Shaping a nanobody against a MarR family regulator

A tryptophan, with its broad indole ring, marks the mostly helical site studied here, alongside a phenylalanine and several charged side chains. The target is a MarR family transcriptional regulator from Rhodobacterales, possibly just one domain of it, and the binder is a nanobody. Every structure here, and every gain, loss or tie, is estimated by computation rather than measured.

Target sequence: MNPAPDALGRLIFEVLRTAAALDERGAELVAPLGLTPARWQVLSTLEFLESPETVSGLARRLSLTRQSVQRVVNDLEAAGLVEMRDNPSDRRARLATPTTSGRKLAQDADALRRPWTVELAQGLNDEQLRIAVECLAKLRNRLDGARQMPPEGFQPFRDKLGET

Starting nanobody: QVQLQESGGGLVQPGGSLRLSCAASGLTSSRYDNSWYRQAPGKERELVATTSFEGGTTQYADSVKGRFTISRDNAKNTVSLQMNSLKPEDTAVYYCNLVKTGFFNTGYYWGQGTQVTVSS

Predicted complex (target, then binder):
Amino acid sequence: MNPAPDALGRLIFEVLRTAAALDERGAELVAPLGLTPARWQVLSTLEFLESPETVSGLARRLSLTRQSVQRVVNDLEAAGLVEMRDNPSDRRARLATPTTSGRKLAQDADALRRPWTVELAQGLNDEQLRIAVECLAKLRNRLDGARQMPPEGFQPFRDKLGET
Amino acid sequence: QVQLQESGGGLVQPGGSLRLSCAASGLTSSRYDNSWYRQAPGKERELVATTSFEGGTTQYADSVKGRFTISRDNAKNTVSLQMNSLKPEDTAVYYCNLVKTGFFNTGYYWGQGTQVTVSS
Repeated sequence: MNPAPDALGRLIFEVLRTAAALDERGAELVAPLGLTPARWQVLSTLEFLESPETVSGLARRLSLTRQSVQRVVNDLEAAGLVEMRDNPSDRRARLATPTTSGRKLAQDADALRRPWTVELAQGLNDEQLRIAVECLAKLRNRLDGARQMPPEGFQPFRDKLGET
Repeated sequence: QVQLQESGGGLVQPGGSLRLSCAASGLTSSRYDNSWYRQAPGKERELVATTSFEGGTTQYADSVKGRFTISRDNAKNTVSLQMNSLKPEDTAVYYCNLVKTGFFNTGYYWGQGTQVTVSS
């Protein structure tokens, strides 16, 4: 038996409004560092990865267009936060890596983010969050049209044994 | 880049023991979860044991509880699986898994697998 159509529609609109609010508040959070949400995401992703990455790879990871990521990477390079290197595997797809200043800035942004997300979590519990993530992951998989096989070993929810 | 190398697999008789080890290189911190998975021929890969970064909390599949022990050495970025009282049903390729979580990203890393065969 399928859930009522209104219930799914209400969830979808709540997701859209929440995403917009998170983008707006995130932009306010990192603006003092000279970052936009897109620059923050790209720089933070490069800092997280412990190897260089192509613009196309970043775009796939962040669900952003290659054109948008290229513009952001160019801006970060011009600001001395990212450097581009030759790619021995593909001479047309240069590799991005953060500079020392870029790593520091990503860490500073994460330091601002931590208390903000602690505040956002007030009134929420682990059960609520677990159920919400599971539901949204199922919807995302259906919207992709065919089951996407993530990079080998991607199992974000079913790898836990329900343990404490 | 993060790389995982398993060792310690082999052939053992029922009731015997093996100790698997997984060494991680290319990591800059110990903020990650480690797990062991296994896959028998024709079956889906299943979670065997996991240990979290926070406090070293450990969890086990019901089929191995009391017989297997997961442990990790954060200084060496090594996770081990002590497997006692082995049964033919434990025969599988065992894979080391590492999950690294950041605010915008989750990284999943796998070893190549090591064969464990429990047979008389």

Numbering runs sequentially along each chain, without an antibody scheme. At the start, the nanobody's CDR3 loop makes most of the contacts. Its Phe103 lies against the target's Trp40, Arg113 and Thr117, and its Phe104 against Trp40, Gln41 and Ser44. Its Lys100 and Asn105 both meet the target's Phe48, while Lys100 and CDR1's Thr28 reach the target's Glu50. Each round mutates the best design so far and is compared with it.

What comes of arginine in place of Thr57, valine in place of Lys100 and threonine in place of Phe104?

Result: The design scores far below the start and is dropped. No reliable binding arrangement emerges. CDR2's Thr57 had no lasting contact, but valine cannot reproduce Lys100's salt bridge to the target's Glu50, and threonine offers the target's Trp40 much less surface than a ring. Either loss could matter.

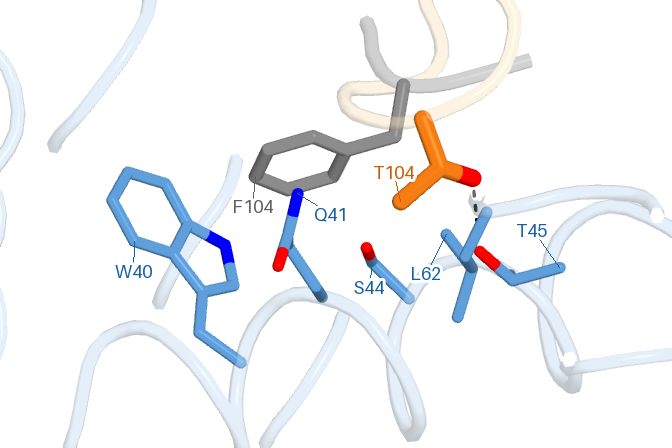
Threonine in place of Phe104 near the target's Trp40, Gln41 and Ser44, with the old side chain gray, the new one orange and target residues blue. Throughout, dashed lines are the polar contacts of just the one model drawn; the discussion ignores those that don't recur across predictions.

How about arginine in place of Gly102 and glutamine in place of Phe104?

Result: Affinity is expected to stay about the same, so the start is kept. Where glycine only grazed the target's Phe48, arginine rests on that ring and forms a salt bridge with Glu47. Gln104 hydrogen-bonds to the target's Gln41 but gives up Trp40 and Ser44. The nanobody shifts, and its new polar contacts seem to offset the lost packing.

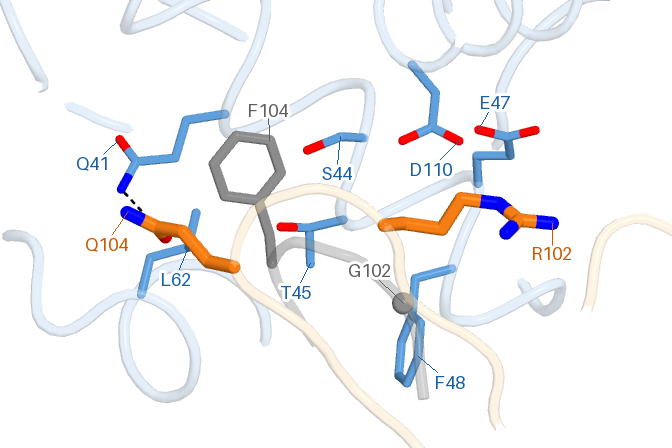
Arginine in place of Gly102 and glutamine in place of Phe104, with the target's Gln41, Glu47 and Phe48.

What happens with aspartate in place of Gln59 and glutamine in place of Thr106?

Result: The variant scores level with the start and is not adopted. Position 59 in CDR2 stays clear of the target, and Gln106, like threonine, only skims its surface near Phe48. Neither position appears to bear much load.

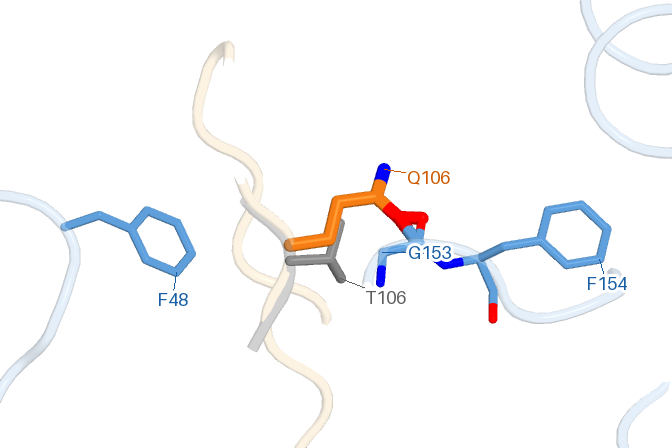
Glutamine in place of Thr106, near the target's Phe48 and Phe154.

What follows from tyrosine in place of Gly26, leucine in place of Gln59 and valine in place of Gly102?

Result: This is expected to be a much weaker binder, and it is discarded. Its placement on the target is uncertain. The glycines, in CDR1 and CDR3, only brushed the target's Glu50 and Phe48 respectively, so contacts explain little. Bulkier residues may restrict the loops' shapes.

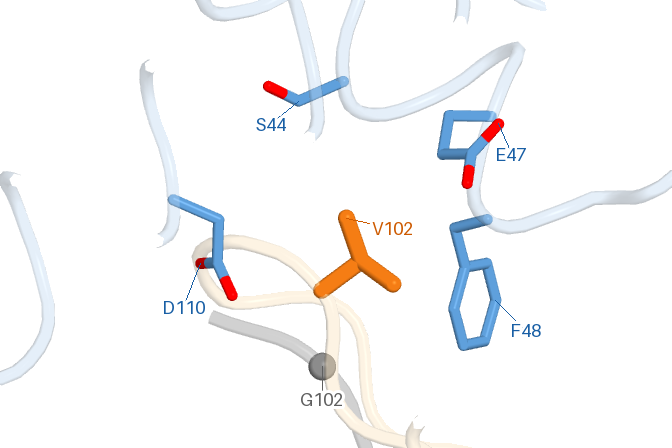
Valine in place of Gly102, beside the target's Ser44, Glu47 and Phe48.

What about aspartate in place of Phe103, alanine in place of Asn105 and glutamate in place of Tyr108?

Result: Predicted stability is about unchanged, and the start stays. The nanobody sits differently. Asp103 hydrogen-bonds to the target's Trp40 and Ser44 and pairs with Arg113, though close to the like-charged Asp110. Ala105 keeps the target's Phe48 but loses the hydrogen bond to Thr45, and Glu108 lets go of the target's Gly153 and Phe154. A charge can apparently serve at 103 in this other arrangement.

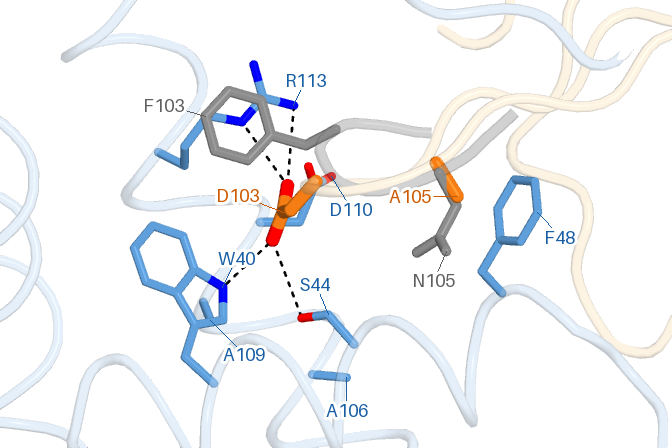
Aspartate in place of Phe103 and alanine in place of Asn105, with the target's Trp40, Phe48, Asp110 and Arg113.

How does the design fare with valine in place of Thr28, alanine in place of Thr50 and proline in place of Gly107?

Result: The mutations are predicted to destabilize the complex greatly and are dropped. No dependable pose is found. Valine lacks the hydroxyl that Thr28 offered the target's Glu50, and proline may constrain CDR3 beside the target's Phe48. CDR2's Thr50 had no regular partner. The blame cannot be divided.

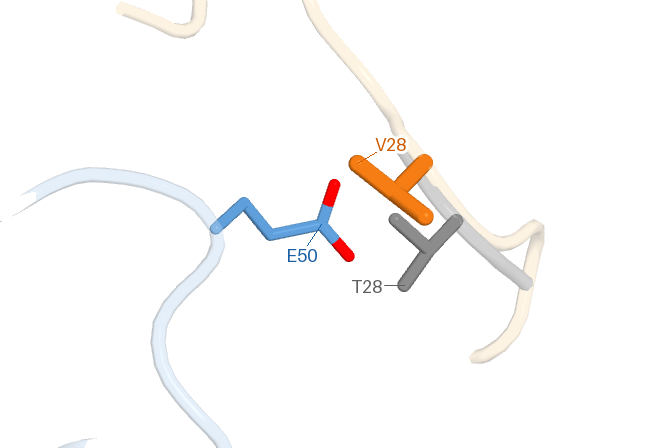
Valine in place of Thr28, next to the target's Glu50.

What is the effect of glutamine in place of Phe104 and glutamine in place of Gly107?

Result: The pair is expected to reduce affinity and is set aside. The model cannot place this nanobody with confidence. Gln104, which removes a ring from the target's Trp40, was tolerated alongside Arg102. It may need that partner, or glutamine at 107 may be too large beside the target's Phe48.

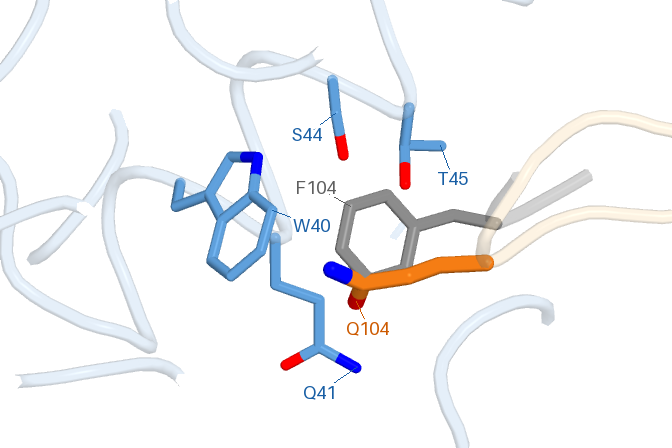
Glutamine in place of Phe104, among the target's Trp40, Gln41 and Ser44.

What about threonine in place of Phe104 and threonine in place of Asn105?

Result: A far weaker binder is expected, and the start is retained. There is no trustworthy pose to inspect. The original residues spanned the target's helix from Trp40 to Phe48, with a hydrogen bond to Thr45, and short, branched side chains probably cannot cover that stretch.

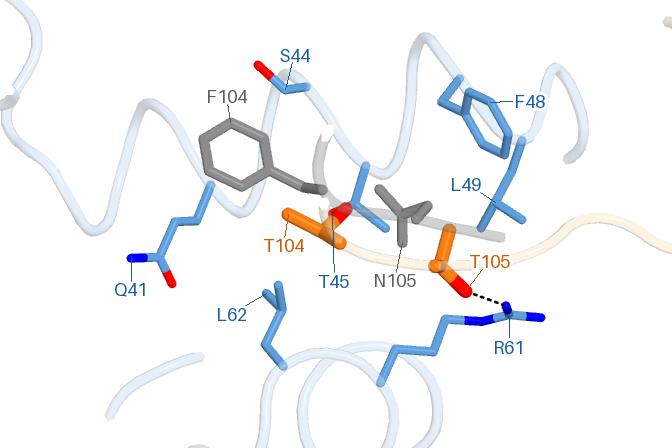
Threonine in place of both Phe104 and Asn105, with the target's Gln41, Thr45 and Phe48.

What comes of tyrosine in place of Gly102 and aspartate in place of Phe103?

Result: The variant scores below the start and is not kept. How it would bind is unclear. Aspartate removes the ring that met the target's Trp40 and Arg113, yet it was tolerated earlier with other mutations. The different company, including a bulky tyrosine near the target's Phe48, may explain the loss.

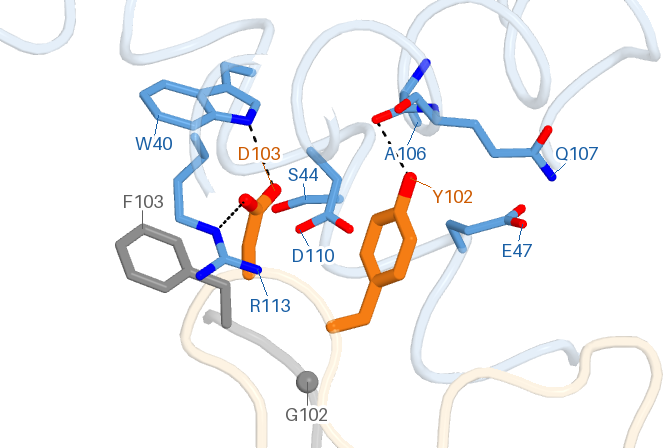
Tyrosine in place of Gly102 and aspartate in place of Phe103, near the target's Trp40, Glu47 and Arg113.

What happens with phenylalanine in place of Glu54, asparagine in place of Gly102 and tyrosine in place of Thr106?

Result: Together they are expected to enhance affinity, and this becomes the best design so far. CDR2's Glu54 had no stable contact, whereas Phe54 lies against the target's Arg114, a favorable kind of partner for a ring. Asn102 hydrogen-bonds to the backbone of the target's Ser44, while Tyr106 stays peripheral. As the nanobody shifts, its Phe103 reaches the target's Trp116, its Asn105 bonds to Arg61 and its Arg31 meets Gln107, though its Phe104 leaves Ser44. No single mutation can be credited.

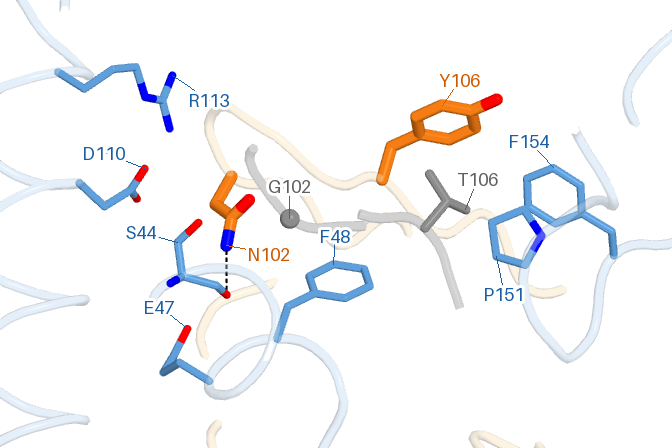
Asparagine in place of Gly102 and tyrosine in place of Thr106, with the target's Ser44, Phe48 and Pro151.

How about histidine in place of Gly26 and threonine in place of Tyr109?

Result: The complex is predicted to be destabilized, and neither mutation is kept. Neither new residue holds the target, but the nanobody moves, and its Thr28 loses packing and a backbone hydrogen bond with the target's Glu50. The harm seems indirect.

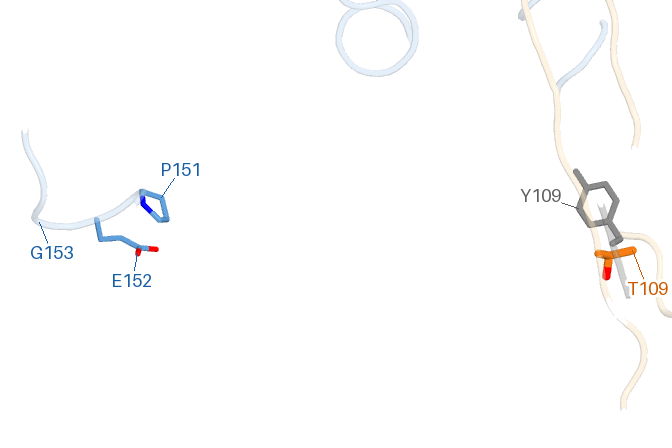
Threonine in place of Tyr109, near the target's Pro151, Glu152 and Gly153.

What follows from isoleucine in place of Lys100, isoleucine in place of Phe103 and glutamate in place of Tyr109?

Result: This set is expected to reduce affinity sharply and is dropped. Ile100 still touches the target's Phe48 but loses the hydrogen bond to its backbone and the salt bridge to Glu50. Ile103 keeps the target's Arg113 while losing Trp40, Trp116 and Thr117. The nanobody's Thr28 also loses its bonds to Glu50. A new salt bridge from Glu109 to the target's Arg158 evidently cannot compensate.

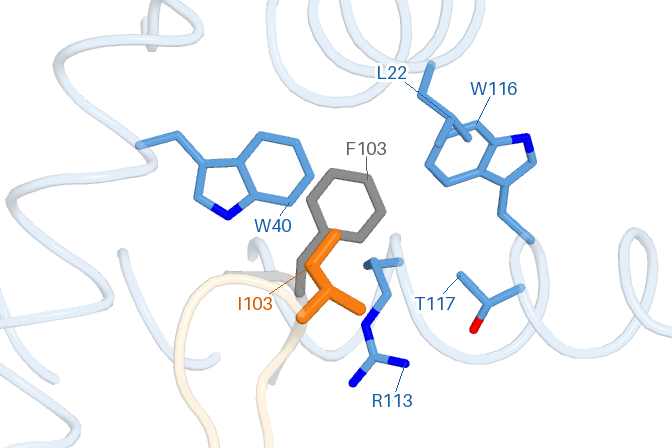
Isoleucine in place of Phe103, with the target's Trp40, Arg113, Trp116 and Thr117.

What about histidine in place of Leu27, lysine in place of Thr28 and valine in place of Phe104?

Result: The design scores below the best design so far, which stays. The nanobody's His27 and the backbone of its Ser29 gain hydrogen bonds to the target's Glu50, but Lys28 keeps only threonine's backbone bond and forms no salt bridge. Val104 touches the target's Gln41 without reaching Trp40. The lost contacts seem to outweigh the new ones.

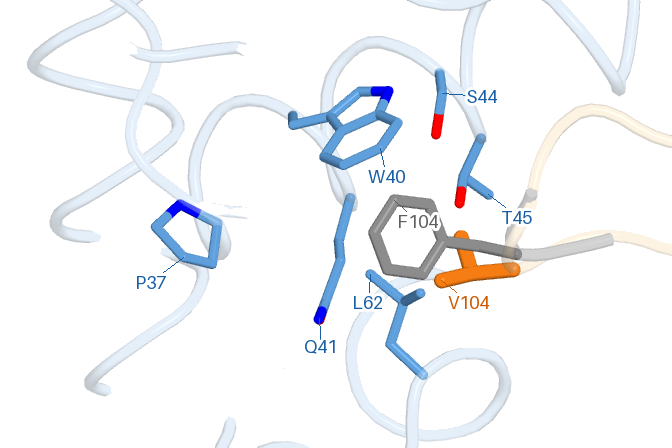
Valine in place of Phe104, beside the target's Trp40 and Gln41.

What is the effect of alanine in place of Gly107 and glutamate in place of Tyr108?

Result: The pair is predicted to stabilize the complex and is carried forward. Alanine's methyl group settles against the target's Phe48, which glycine only grazed. Glu108 has no lasting partner, but tyrosine was by now only brushing the target. With a shift in pose, the nanobody's framework gains contact between Val2 and the target's Glu50, and loses it between Arg45 and the target's Phe157. The snug methyl is a plausible cause, though it is not tested alone.

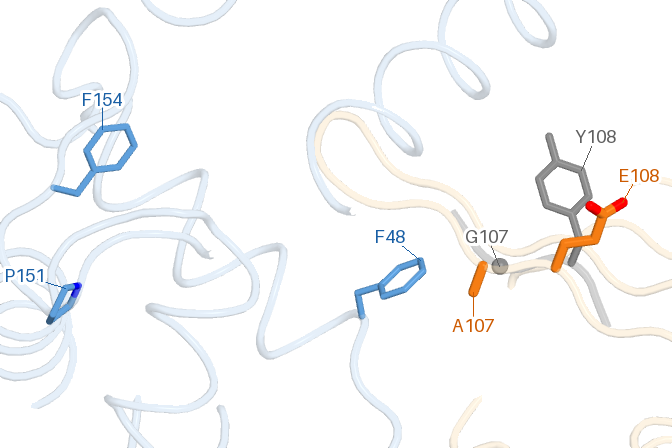
Alanine in place of Gly107 and glutamate in place of Tyr108, with the target's Phe48 and Phe154.

How does the design fare with tyrosine in place of Asn102 and glycine in place of Ala107?

Result: It is expected to be a much weaker binder and is discarded. Tyr102 leans on the target's Glu47 and Phe48 but loses the hydrogen bond to Ser44's backbone, and Gly107 gives up the close fit against Phe48. A large ring at 102 apparently does not make up for these precise contacts.

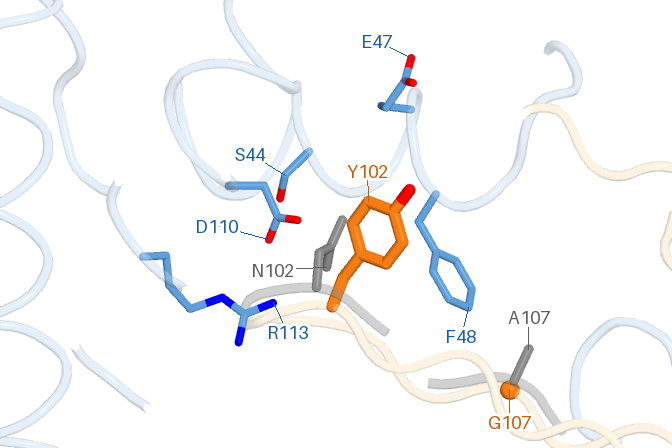
Tyrosine in place of Asn102 and glycine in place of Ala107, with the target's Ser44, Glu47 and Phe48.

What happens with asparagine in place of Ser30 and phenylalanine in place of Tyr106?

Result: Expected affinity hardly moves, and the best design so far stands. Position 30 in CDR1 does not engage the target, and either ring at 106 only skims the target's Phe48 and Arg61. The tyrosine hydroxyl seems dispensable.

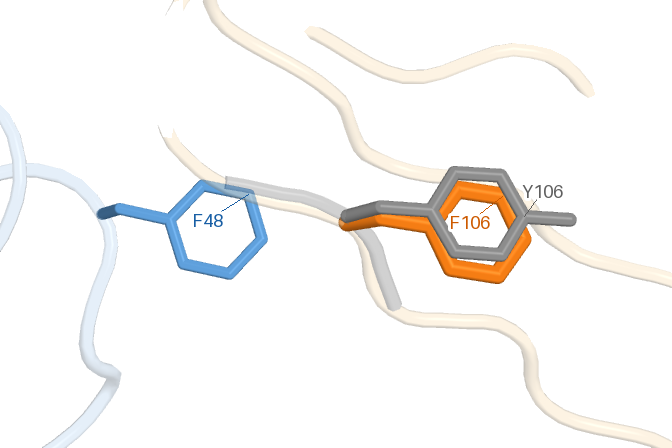
Phenylalanine in place of Tyr106, near the target's Phe48.

What comes of tyrosine in place of Leu27 and leucine in place of Phe54?

Result: The variant scores far below the best design so far and is dropped. Leu54 still meets the target's Arg114, now joined by the nanobody's Phe53, and position 27 stays marginal. The nanobody's Val2 and Thr28 stop pressing against the target's Glu50. These changes hardly explain so large a fall, though leucine may suit arginine less well than a ring does.

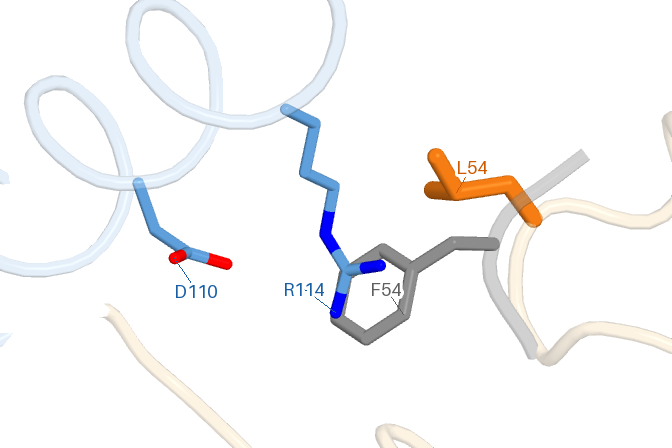
Leucine in place of Phe54, with the target's Asp110 and Arg114.

What about aspartate in place of Gly26, serine in place of Phe54 and leucine in place of Phe103?

Result: These are predicted to destabilize the complex severely and are not kept. Ser54 loses the target's Arg114. Leu103 retains the target's Trp40 and Arg113 but no longer reaches Leu22, Trp116 or Thr117. Asp26 finds no partner, and the nanobody shifts, loosening CDR1's hold on the target's Glu50. Several anchors appear to weaken at once.

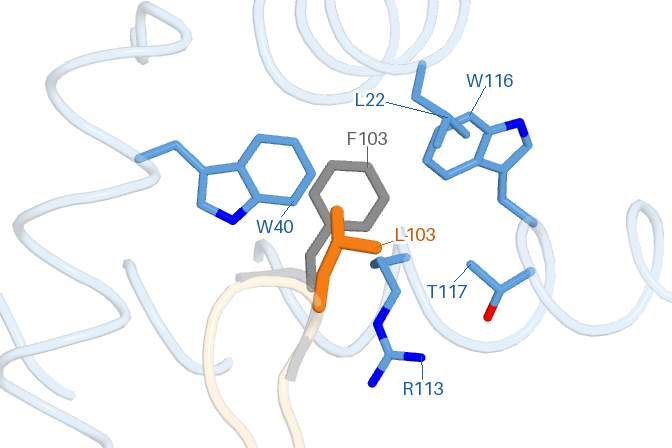
Leucine in place of Phe103, among the target's Leu22, Trp40, Trp116 and Thr117.

The best design overall comes from round 14 and carries Phe54, Asn102, Tyr106, Ala107 and Glu108. It scores far above the start, and its interface is modelled with confidence.

Final nanobody: QVQLQESGGGLVQPGGSLRLSCAASGLTSSRYDNSWYRQAPGKERELVATTSFFGGTTQYADSVKGRFTISRDNAKNTVSLQMNSLKPEDTAVYYCNLVKTNFFNYAEYWGQGTQVTVSS

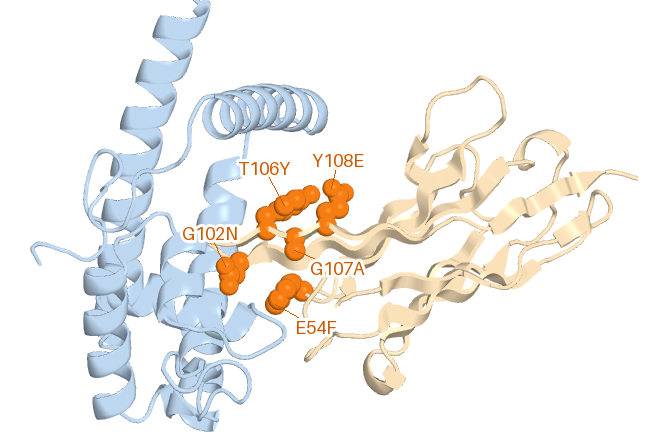
The whole final complex, with the target pale blue, the nanobody pale orange and side chains that differ from the start as orange spheres.

What does this target want from a binder? With the caution that mutations always came in groups, the predictions favor aromatic rings at three nanobody positions: Phe103 against the target's Leu22, Trp40, Arg113, Trp116 and Thr117, Phe104 against Trp40 and Gln41, and Phe54 against Arg114. Around the target's Phe48 they favor lysine at 100 and a small methyl group at 107. Asparagines suit 102 and 105, the first bonding to the target's Ser44 backbone and the second to Thr45 and Arg61. The nanobody's Thr28 and Lys100 give the target's Glu50 a hydroxyl and a positive charge, and its Arg31 pairs with the target's Asp110.

The predictions disfavor designs with smaller aliphatic residues or threonine replacing those rings, tyrosine or valine at 102, proline or glutamine at 107, or larger residues at Gly26. Aspartate at 103 and glutamine at 104 at best break even, while positions 30 and 106 appear forgiving.